The target is a Bacteroidota protein of the 4'-phosphopantetheinyl transferase superfamily, whose members activate carrier proteins by attaching an arm derived from coenzyme A. The binding site is mostly helical, with tryptophans, isoleucines and prolines set among polar residues and a charged loop.

Target sequence: MIVGVGTDIESISRFRKLWISKPSILSKLFYKSEVDYAINKEKPWETLAGIWCAKESVVKSLSSVHSLNVKEVEIGKPSPEKYQVNLSISELEEKEFLFWISISHSREYATAFCVAEVLMKCP

The starting design is a helical minibinder of 91 residues: NDDENSPEFKRLKAAAFAALKRVYKILFKLADDEDAEDDPLARIIREYIRKAIIFYEEQGGKSAKGARLFLRMAAEIAKLYEEYEEEKRRQ

The predicted pose of the binder on its target:
């Protein structure tokens, strides 16, 4: 069952400025796994801007069910076709959520869209 | 005069990109190092990294000549970082 949707948009140039001039701010905003993933790209700041939009979109998609902090959301990409969301709160870990995430960017902006579903595990 | 499709350019471009990834890793090792914030050598390394990233975007990823120059910059950054790590261990 779909429990919500969320979207976000962010300036890529803002993340480029942080990457080049204040990377310590980025290291505090993102999980090590997220930074390590982005570092393998030619323009890591574009990837981080997209991940940030994805984190914000996840928070918005669950807003009717639970209040989340962006820092509690970890975005991974275990395969080319799929994003993975890890939530660092125990209450939500008792329920199985499925997140559908799309990330896009132009030269100037990153955006993300998230659909959150609640799954029932059947024996 | 660089041929975008030459095997030599493709090899240099791949090497420059690998070096760029190492430069990014050094950048974040320094960002995570509380002792590096006020260290004079770390400050020099950060400024050189900043210039190297800008150079890569403008030239280093776009031609064999640019790639060769970027590889030299990356090697110097790695050498300076090794000196920083050595100094830190003596403290």
């Amino acid at each position: 069952m779909i429990v919500g949707v969320g979207t976000d948009i962010e300036s890529i140039s803002r993340f480029r400025k942080l990457w080049i001039s204040k990377p310590s701010i980025l290291s505090k905003l993102f999980y090590k796994s997220e930074v390590d993933y982005a570092i393998n790209k030619e323009k890591p700041w574009e990837t981080l801007a997209g991940i940030w939009c994805a984190k914000e979109s996840v928070v918005k998609s669950l807003s009717s069910v639970h209040s989340l902090n962006v820092k509690e959301v970890e975005i991974g990409k275990p395969s080319p076709e799929k994003y993975q969301v890890n939530l660092s709160i125990s209450e939500l870990e008792e329920k199985e959520f499925l997140f559908w995430i799309s990330i896009s960017h132009s030269r100037e902006y990153a955006t993300a869209f998230c659909v959150a579903e609640v799954l029932m595990k059947c024996p | 005069n660089d041929d975008e499709n030459s095997p030599e350019f493709k090899r240099l471009k791949a090497a420059a990109f690998a070096a760029l990834k190492r430069v990014y890793k050094i950048l974040f090792k320094l960002a995570d190092d509380e002792d590096a914030e006020d260290d004079p050598l770390a400050r020099i390394i950060r400024e050189y990294i900043r210039k190297a990233i800008i150079f890569y975007e403008e030239q280093g990823g776009k031609s064999a000549k640019g790639a060769r120059l970027f590889l030299r910059m990356a090697a110097e950054i790695a050498k300076l970082y090794e000196e920083y790590e050595e100094e830190k261990r003596r403290q």

All structures and outcomes here are computed, and none has been checked by experiment. Each variant adds mutations to the best binder so far, the incumbent, and is compared with it.

## Variant 1: Asp32Asn

Asp32, in the binder's first helix, hydrogen-bonds to target Ser27. With asparagine there, the design is predicted to bind more tightly and becomes the incumbent. The hydrogen bond survives, although binder Phe28 loses contact with that serine. A neutral amide may be cheaper to pull out of water than a carboxylate.

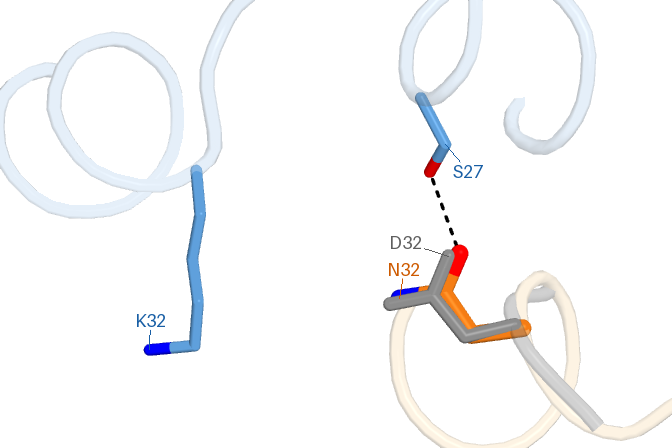
Asp32Asn beside target Ser27 and Lys32, with the old side chain gray, the new one orange and target residues blue. Dashes in these pictures mark polar contacts in a single prediction; the text counts only contacts that most of the models share.

## Variant 2: Phe17Asn + Leu27Phe

Along the same helix, Phe17 rests against target Lys41 and Glu42, and Leu27 against target Trp19 and Pro23. The pair is expected to reduce affinity sharply, and no reliable complex emerges. Lost aromatic packing or crowding at position 27 could be responsible.

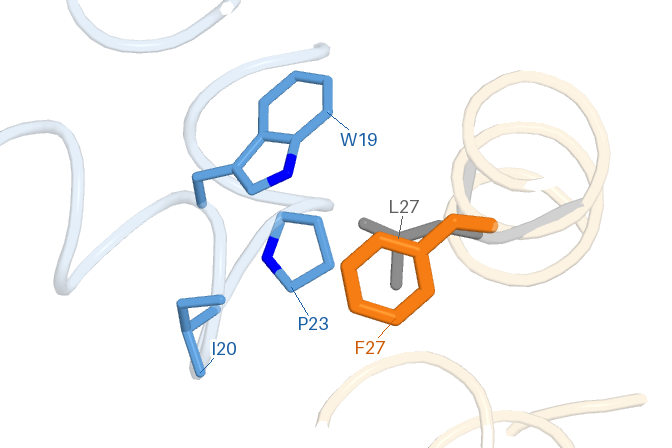
Leu27Phe with target Trp19, Ile20 and Pro23.

## Variant 3: Ala31Ile + Glu57Tyr

Ala31, in the first helix, touches target Pro23 and Ser24. Glu57, in the second, forms a salt bridge with target Arg16 and lies against Trp45. This variant is a poorer predicted binder.

Ile31 keeps only the serine contact, while Tyr57 trades the salt bridge for a hydrogen bond to target Trp19 and packing against Trp19, Ile20 and Trp45. Binder Tyr24 also gains contacts, but several links to target residues 40 to 42 disappear, suggesting that the added bulk shifts the binder.

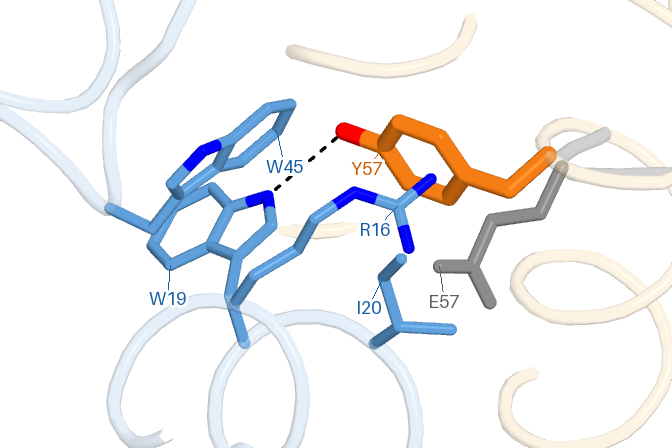
Glu57Tyr with target Arg16, Trp19, Ile20 and Trp45, the old binder laid onto the new pose.

## Variant 4: Tyr24Gln

Tyr24, in the first helix, nestles among target Trp19, Ile39 and Pro44 and hydrogen-bonds to the Glu42 backbone. Predicted binding is far weaker with glutamine, and the binder's placement becomes uncertain. This flexible side chain may fail to replace the tyrosine's contacts with any of its own.

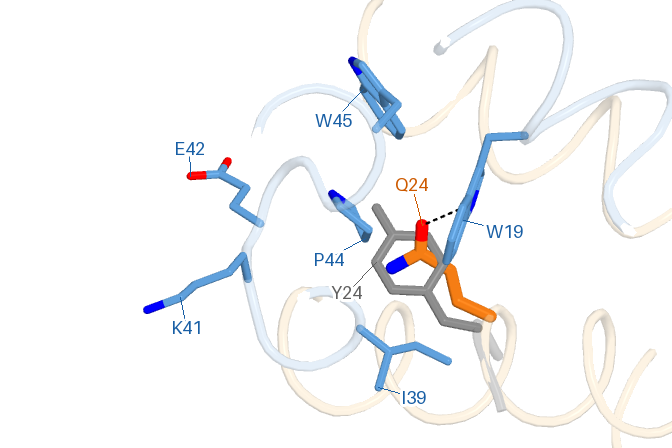
Tyr24Gln among target Trp19, Ile39, Glu42 and Pro44.

## Variant 5: Phe17Ser + Lys25Val

Phe17 covers target Lys41 and Glu42, whereas Lys25 only grazes target Ile39. Changing both gives a much poorer predicted binder. Ser17 hydrogen-bonds to target Glu42 but loses the ring's packing, and Val25 remains marginal. That points toward position 17, though neither mutation is tested alone.

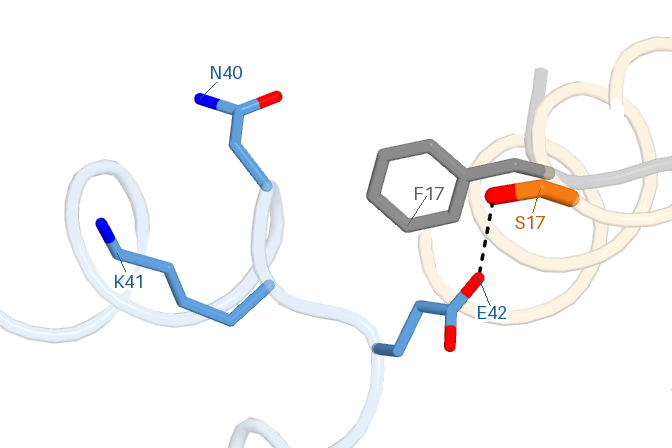
Phe17Ser beside target Asn40, Lys41 and Glu42.

## Variant 6: Ala31Phe

A large ring replaces the methyl group that meets target Pro23 and Ser24. Expected affinity falls steeply, and the binder finds no dependable position. The helix probably passes too close to the target here to fit phenylalanine.

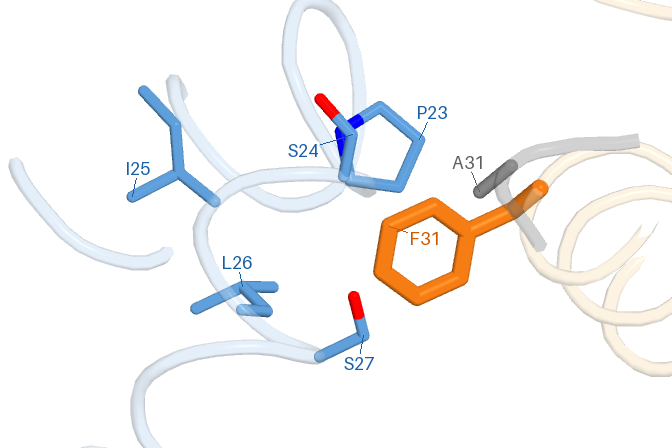
Ala31Phe with the target stretch from Pro23 to Ser27.

## Variant 7: Phe28Leu

Phe28 reaches from the first helix to target Trp19, Pro23, Leu26 and Val35. The leucine version is predicted to bind more weakly. It keeps target Trp19 and Val35 and adds Ile39, but loses Pro23 and Leu26, so it seems to fill this hydrophobic patch less completely.

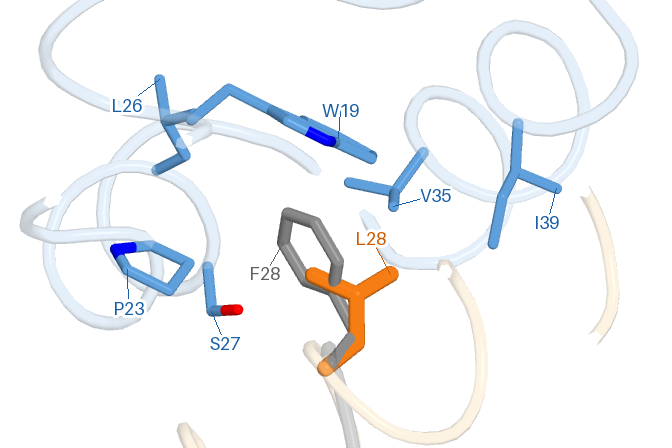
Phe28Leu among target Trp19, Pro23, Leu26, Val35 and Ile39.

## Variant 8: Phe17Lys + Leu20Tyr

Phe17 and Leu20 both lean on target Glu42, and the phenylalanine also meets Lys41. Together the mutations are expected to reduce affinity greatly. Lysine could in principle pair with the glutamate, but there is no trustworthy structure to show this or to explain the loss.

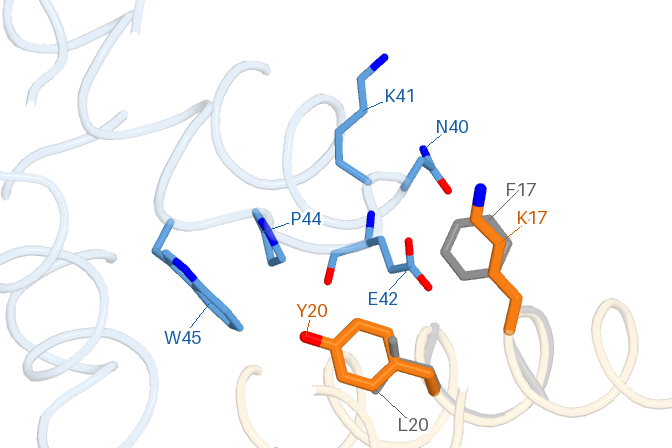
Phe17Lys + Leu20Tyr near target Lys41 and Glu42, the variant laid onto the earlier design's pose.

## Variant 9: Lys21Ile + Tyr24Phe

Lys21 lies against target Asn40, while Tyr24 combines ring packing with its bond to the target Glu42 backbone. The result is a far poorer predicted binder with no settled placement. Removing the hydroxyl may matter, as may putting a branched hydrophobe beside a polar residue.

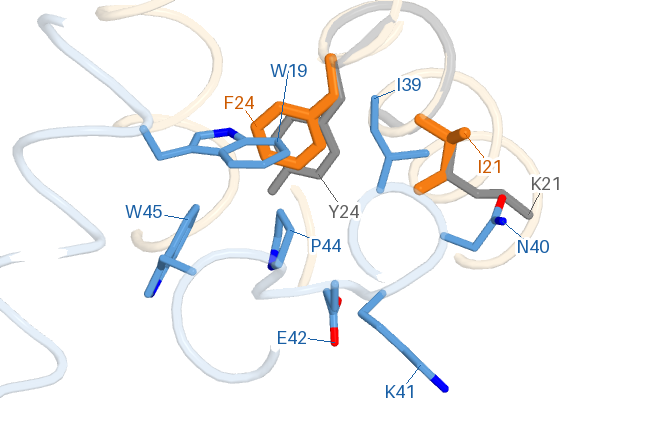
Lys21Ile + Tyr24Phe near target Trp19, Asn40 and Glu42, the variant laid onto the earlier design's pose.

## Variant 10: Phe17Asp + Leu27Val

These mutations shrink the side chains touching target Lys41 and Glu42 at one end of the site, and Trp19 and Pro23 at the other. Modelled binding is much weaker, with no convincing complex. Both could cost packing, and the aspartate might also repel target Glu42.

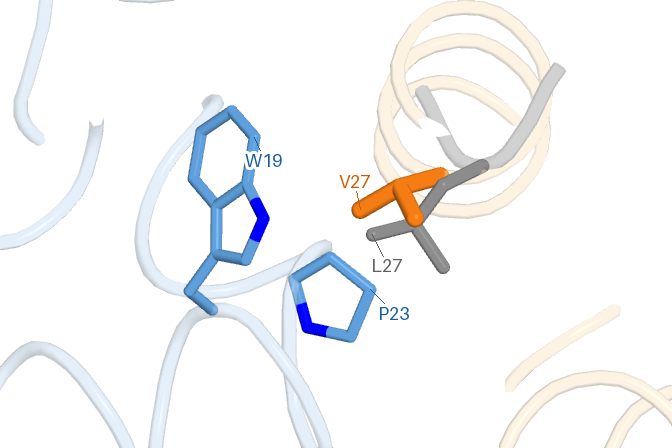
Leu27Val with target Trp19 and Pro23.

## Variant 11: Tyr24Val

Valine replaces the tyrosine that spans target Trp19, Ile39, Glu42 and Pro44. The design is predicted to bind far more weakly and cannot be placed reliably. Valine offers neither a ring nor a side-chain hydrogen bond, and it suits helices poorly, any of which could contribute.

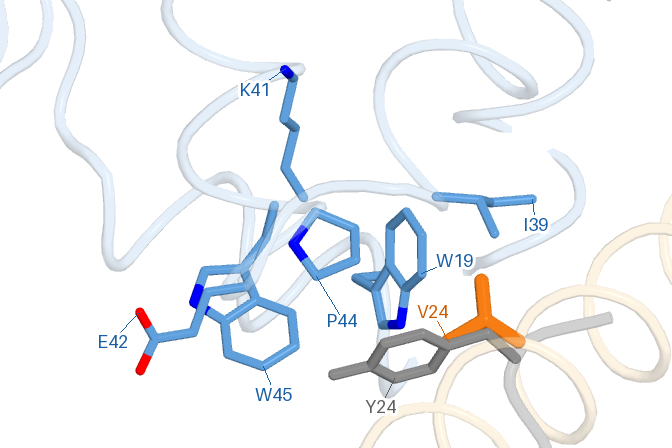
Tyr24Val among target Trp19, Ile39, Glu42 and Pro44.

## Variant 12: Phe17Tyr + Asn32Arg

Phe17 sits on the target's Lys41 and Glu42, and Asn32 hydrogen-bonds to its Ser27. A large drop in predicted affinity follows. Tyr17 keeps target Glu42 and bonds to the Asn40 backbone, but loses Lys41. Arg32 merely brushes target Ser27, Lys32 and Val35. The lost serine bond and like charges coming together are plausible costs, though the tyrosine may share the blame.

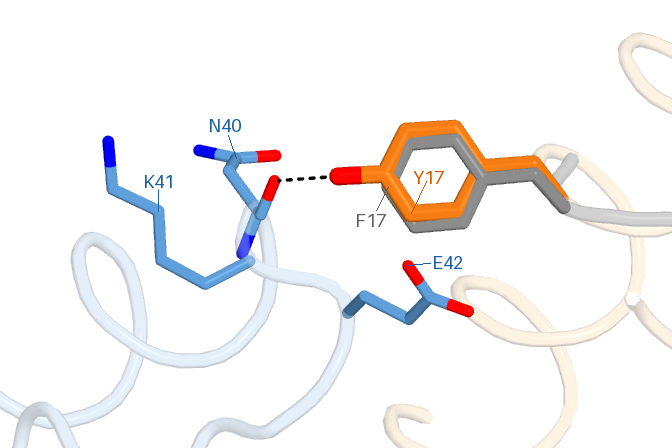
Phe17Tyr beside target Asn40, Lys41 and Glu42.

## Variant 13: Lys13Arg + Tyr24Asn

Lys13, in the first helix, has no lasting target contact, while Tyr24 engages target Trp19, Ile39, Glu42 and Pro44. This pair is expected to enhance affinity, and both mutations join Asn32 in the new incumbent.

Asn24 still touches target Trp19 and Ile39 and now hydrogen-bonds to the tryptophan. Arg13 shows no steady contact here. The short amide may achieve a geometry that glutamine and valine cannot, but its effect cannot be separated from the arginine's.

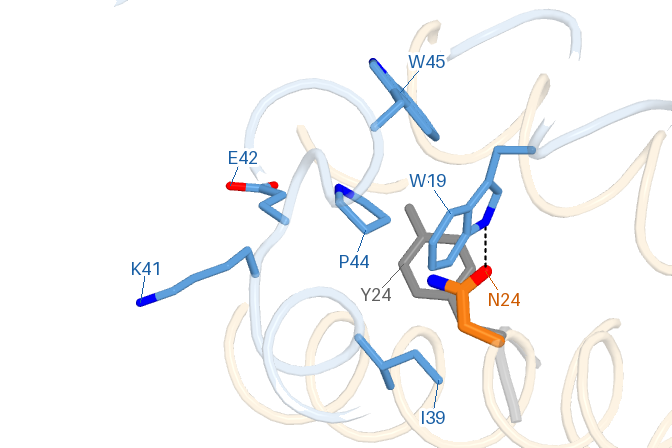
Tyr24Asn among target Trp19, Ile39, Glu42 and Pro44.

## Variant 14: Arg50Lys + Leu69Gln

Arg50, in the second helix, rests on target Ile20, and Leu69, in the third, has no consistent target partner. The variant is a better predicted binder and takes over as incumbent. Lys50 meets the same isoleucine and Gln69 makes no steady contact, so the contacts at these positions leave the gain unexplained.

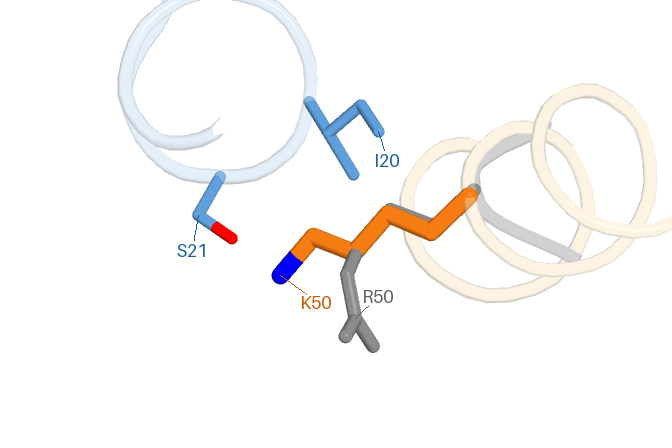
Arg50Lys beside target Ile20 and Ser21.

## Variant 15: Leu27Lys + Ser63Thr

Leu27 contacts target Trp19 and Pro23, while Ser63 sits in a binder loop with no regular target contact. Predicted binding weakens. Lys27 keeps the proline and bonds to the tryptophan's backbone but no longer packs against that residue, and binder Ile53 loses target Ile20 and Trp45. A charge probably suits this nonpolar patch less well, although Thr63 could act indirectly.

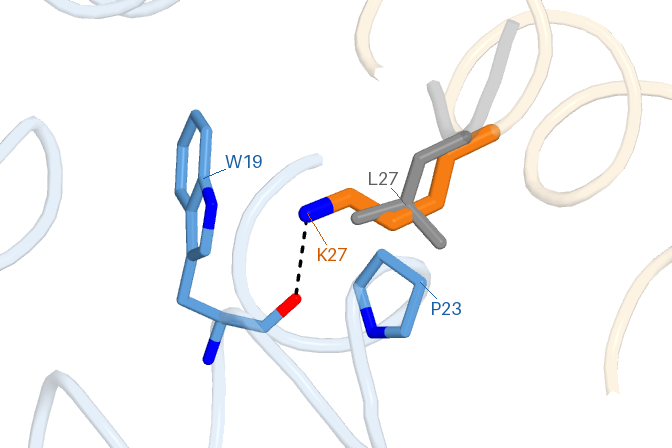
Leu27Lys with target Trp19 and Pro23.

## Variant 16: Ala31Glu

Glutamate replaces the alanine tucked against target Pro23 and Ser24. It is expected to reduce affinity substantially. Glu31 keeps the proline and bonds to the serine's backbone, but binder Leu27 loses target Trp19. As with isoleucine and phenylalanine, extra size here may disturb the helix's fit.

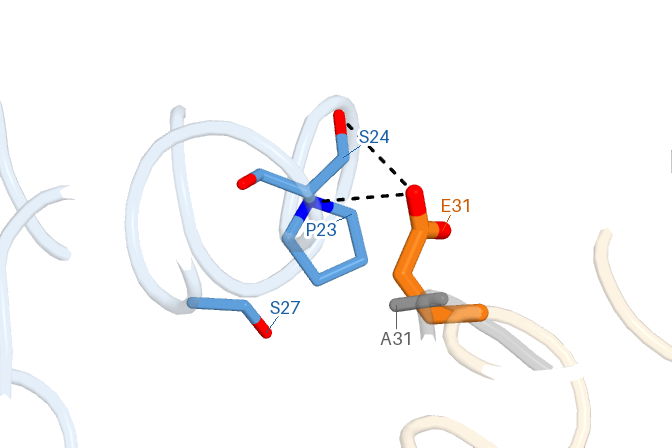
Ala31Glu with target Pro23, Ser24 and Ser27.

## What this target wants

The best design is variant 14, carrying Lys13Arg + Tyr24Asn + Asp32Asn + Arg50Lys + Leu69Gln. It is predicted to bind far more tightly than the start. Its interface is confidently modelled and includes a salt bridge from binder Arg13 to target Glu42, which is not steady when that mutation first appears.

Final sequence: NDDENSPEFKRLRAAAFAALKRVNKILFKLANDEDAEDDPLARIIREYIKKAIIFYEEQGGKSAKGARQFLRMAAEIAKLYEEYEEEKRRQ

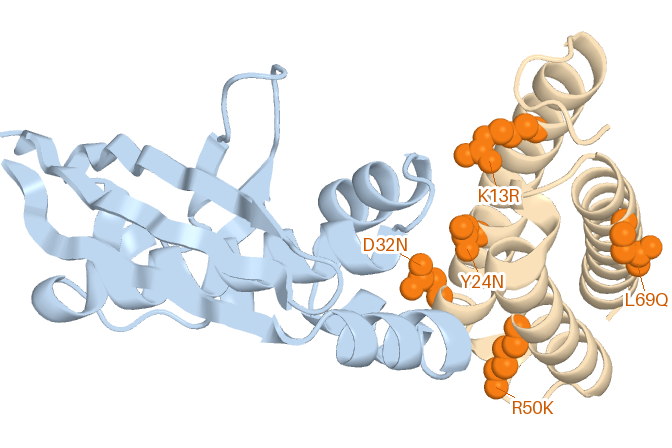
The final complex, with the target pale blue, the binder pale orange and side chains that differ from the start as orange spheres.

The predictions favor a first helix that presents hydrophobic Leu27 and Phe28 to target Trp19 and Pro23, with a small Ala31 alongside. Neutral amides flank this core, with Asn32 bonding to target Ser27 and Asn24 to target Trp19. Asn24 is tested only together with Arg13, and the other replacements for tyrosine there all fare badly.

At the target's Lys41 and Glu42 loop, they favor keeping binder Phe17, though every replacement comes with a second mutation. The second helix supplies Lys50 and Ile53 against target Ile20, Tyr56 bonded to target Glu42, and Glu57 paired with target Arg16.

The predictions argue against bulk at binder position 31 and losing the ring at 28, and less directly against charge at 27. A new hydrogen bond is no guarantee of better predicted binding, since several variants gain one, give up packing and fall behind.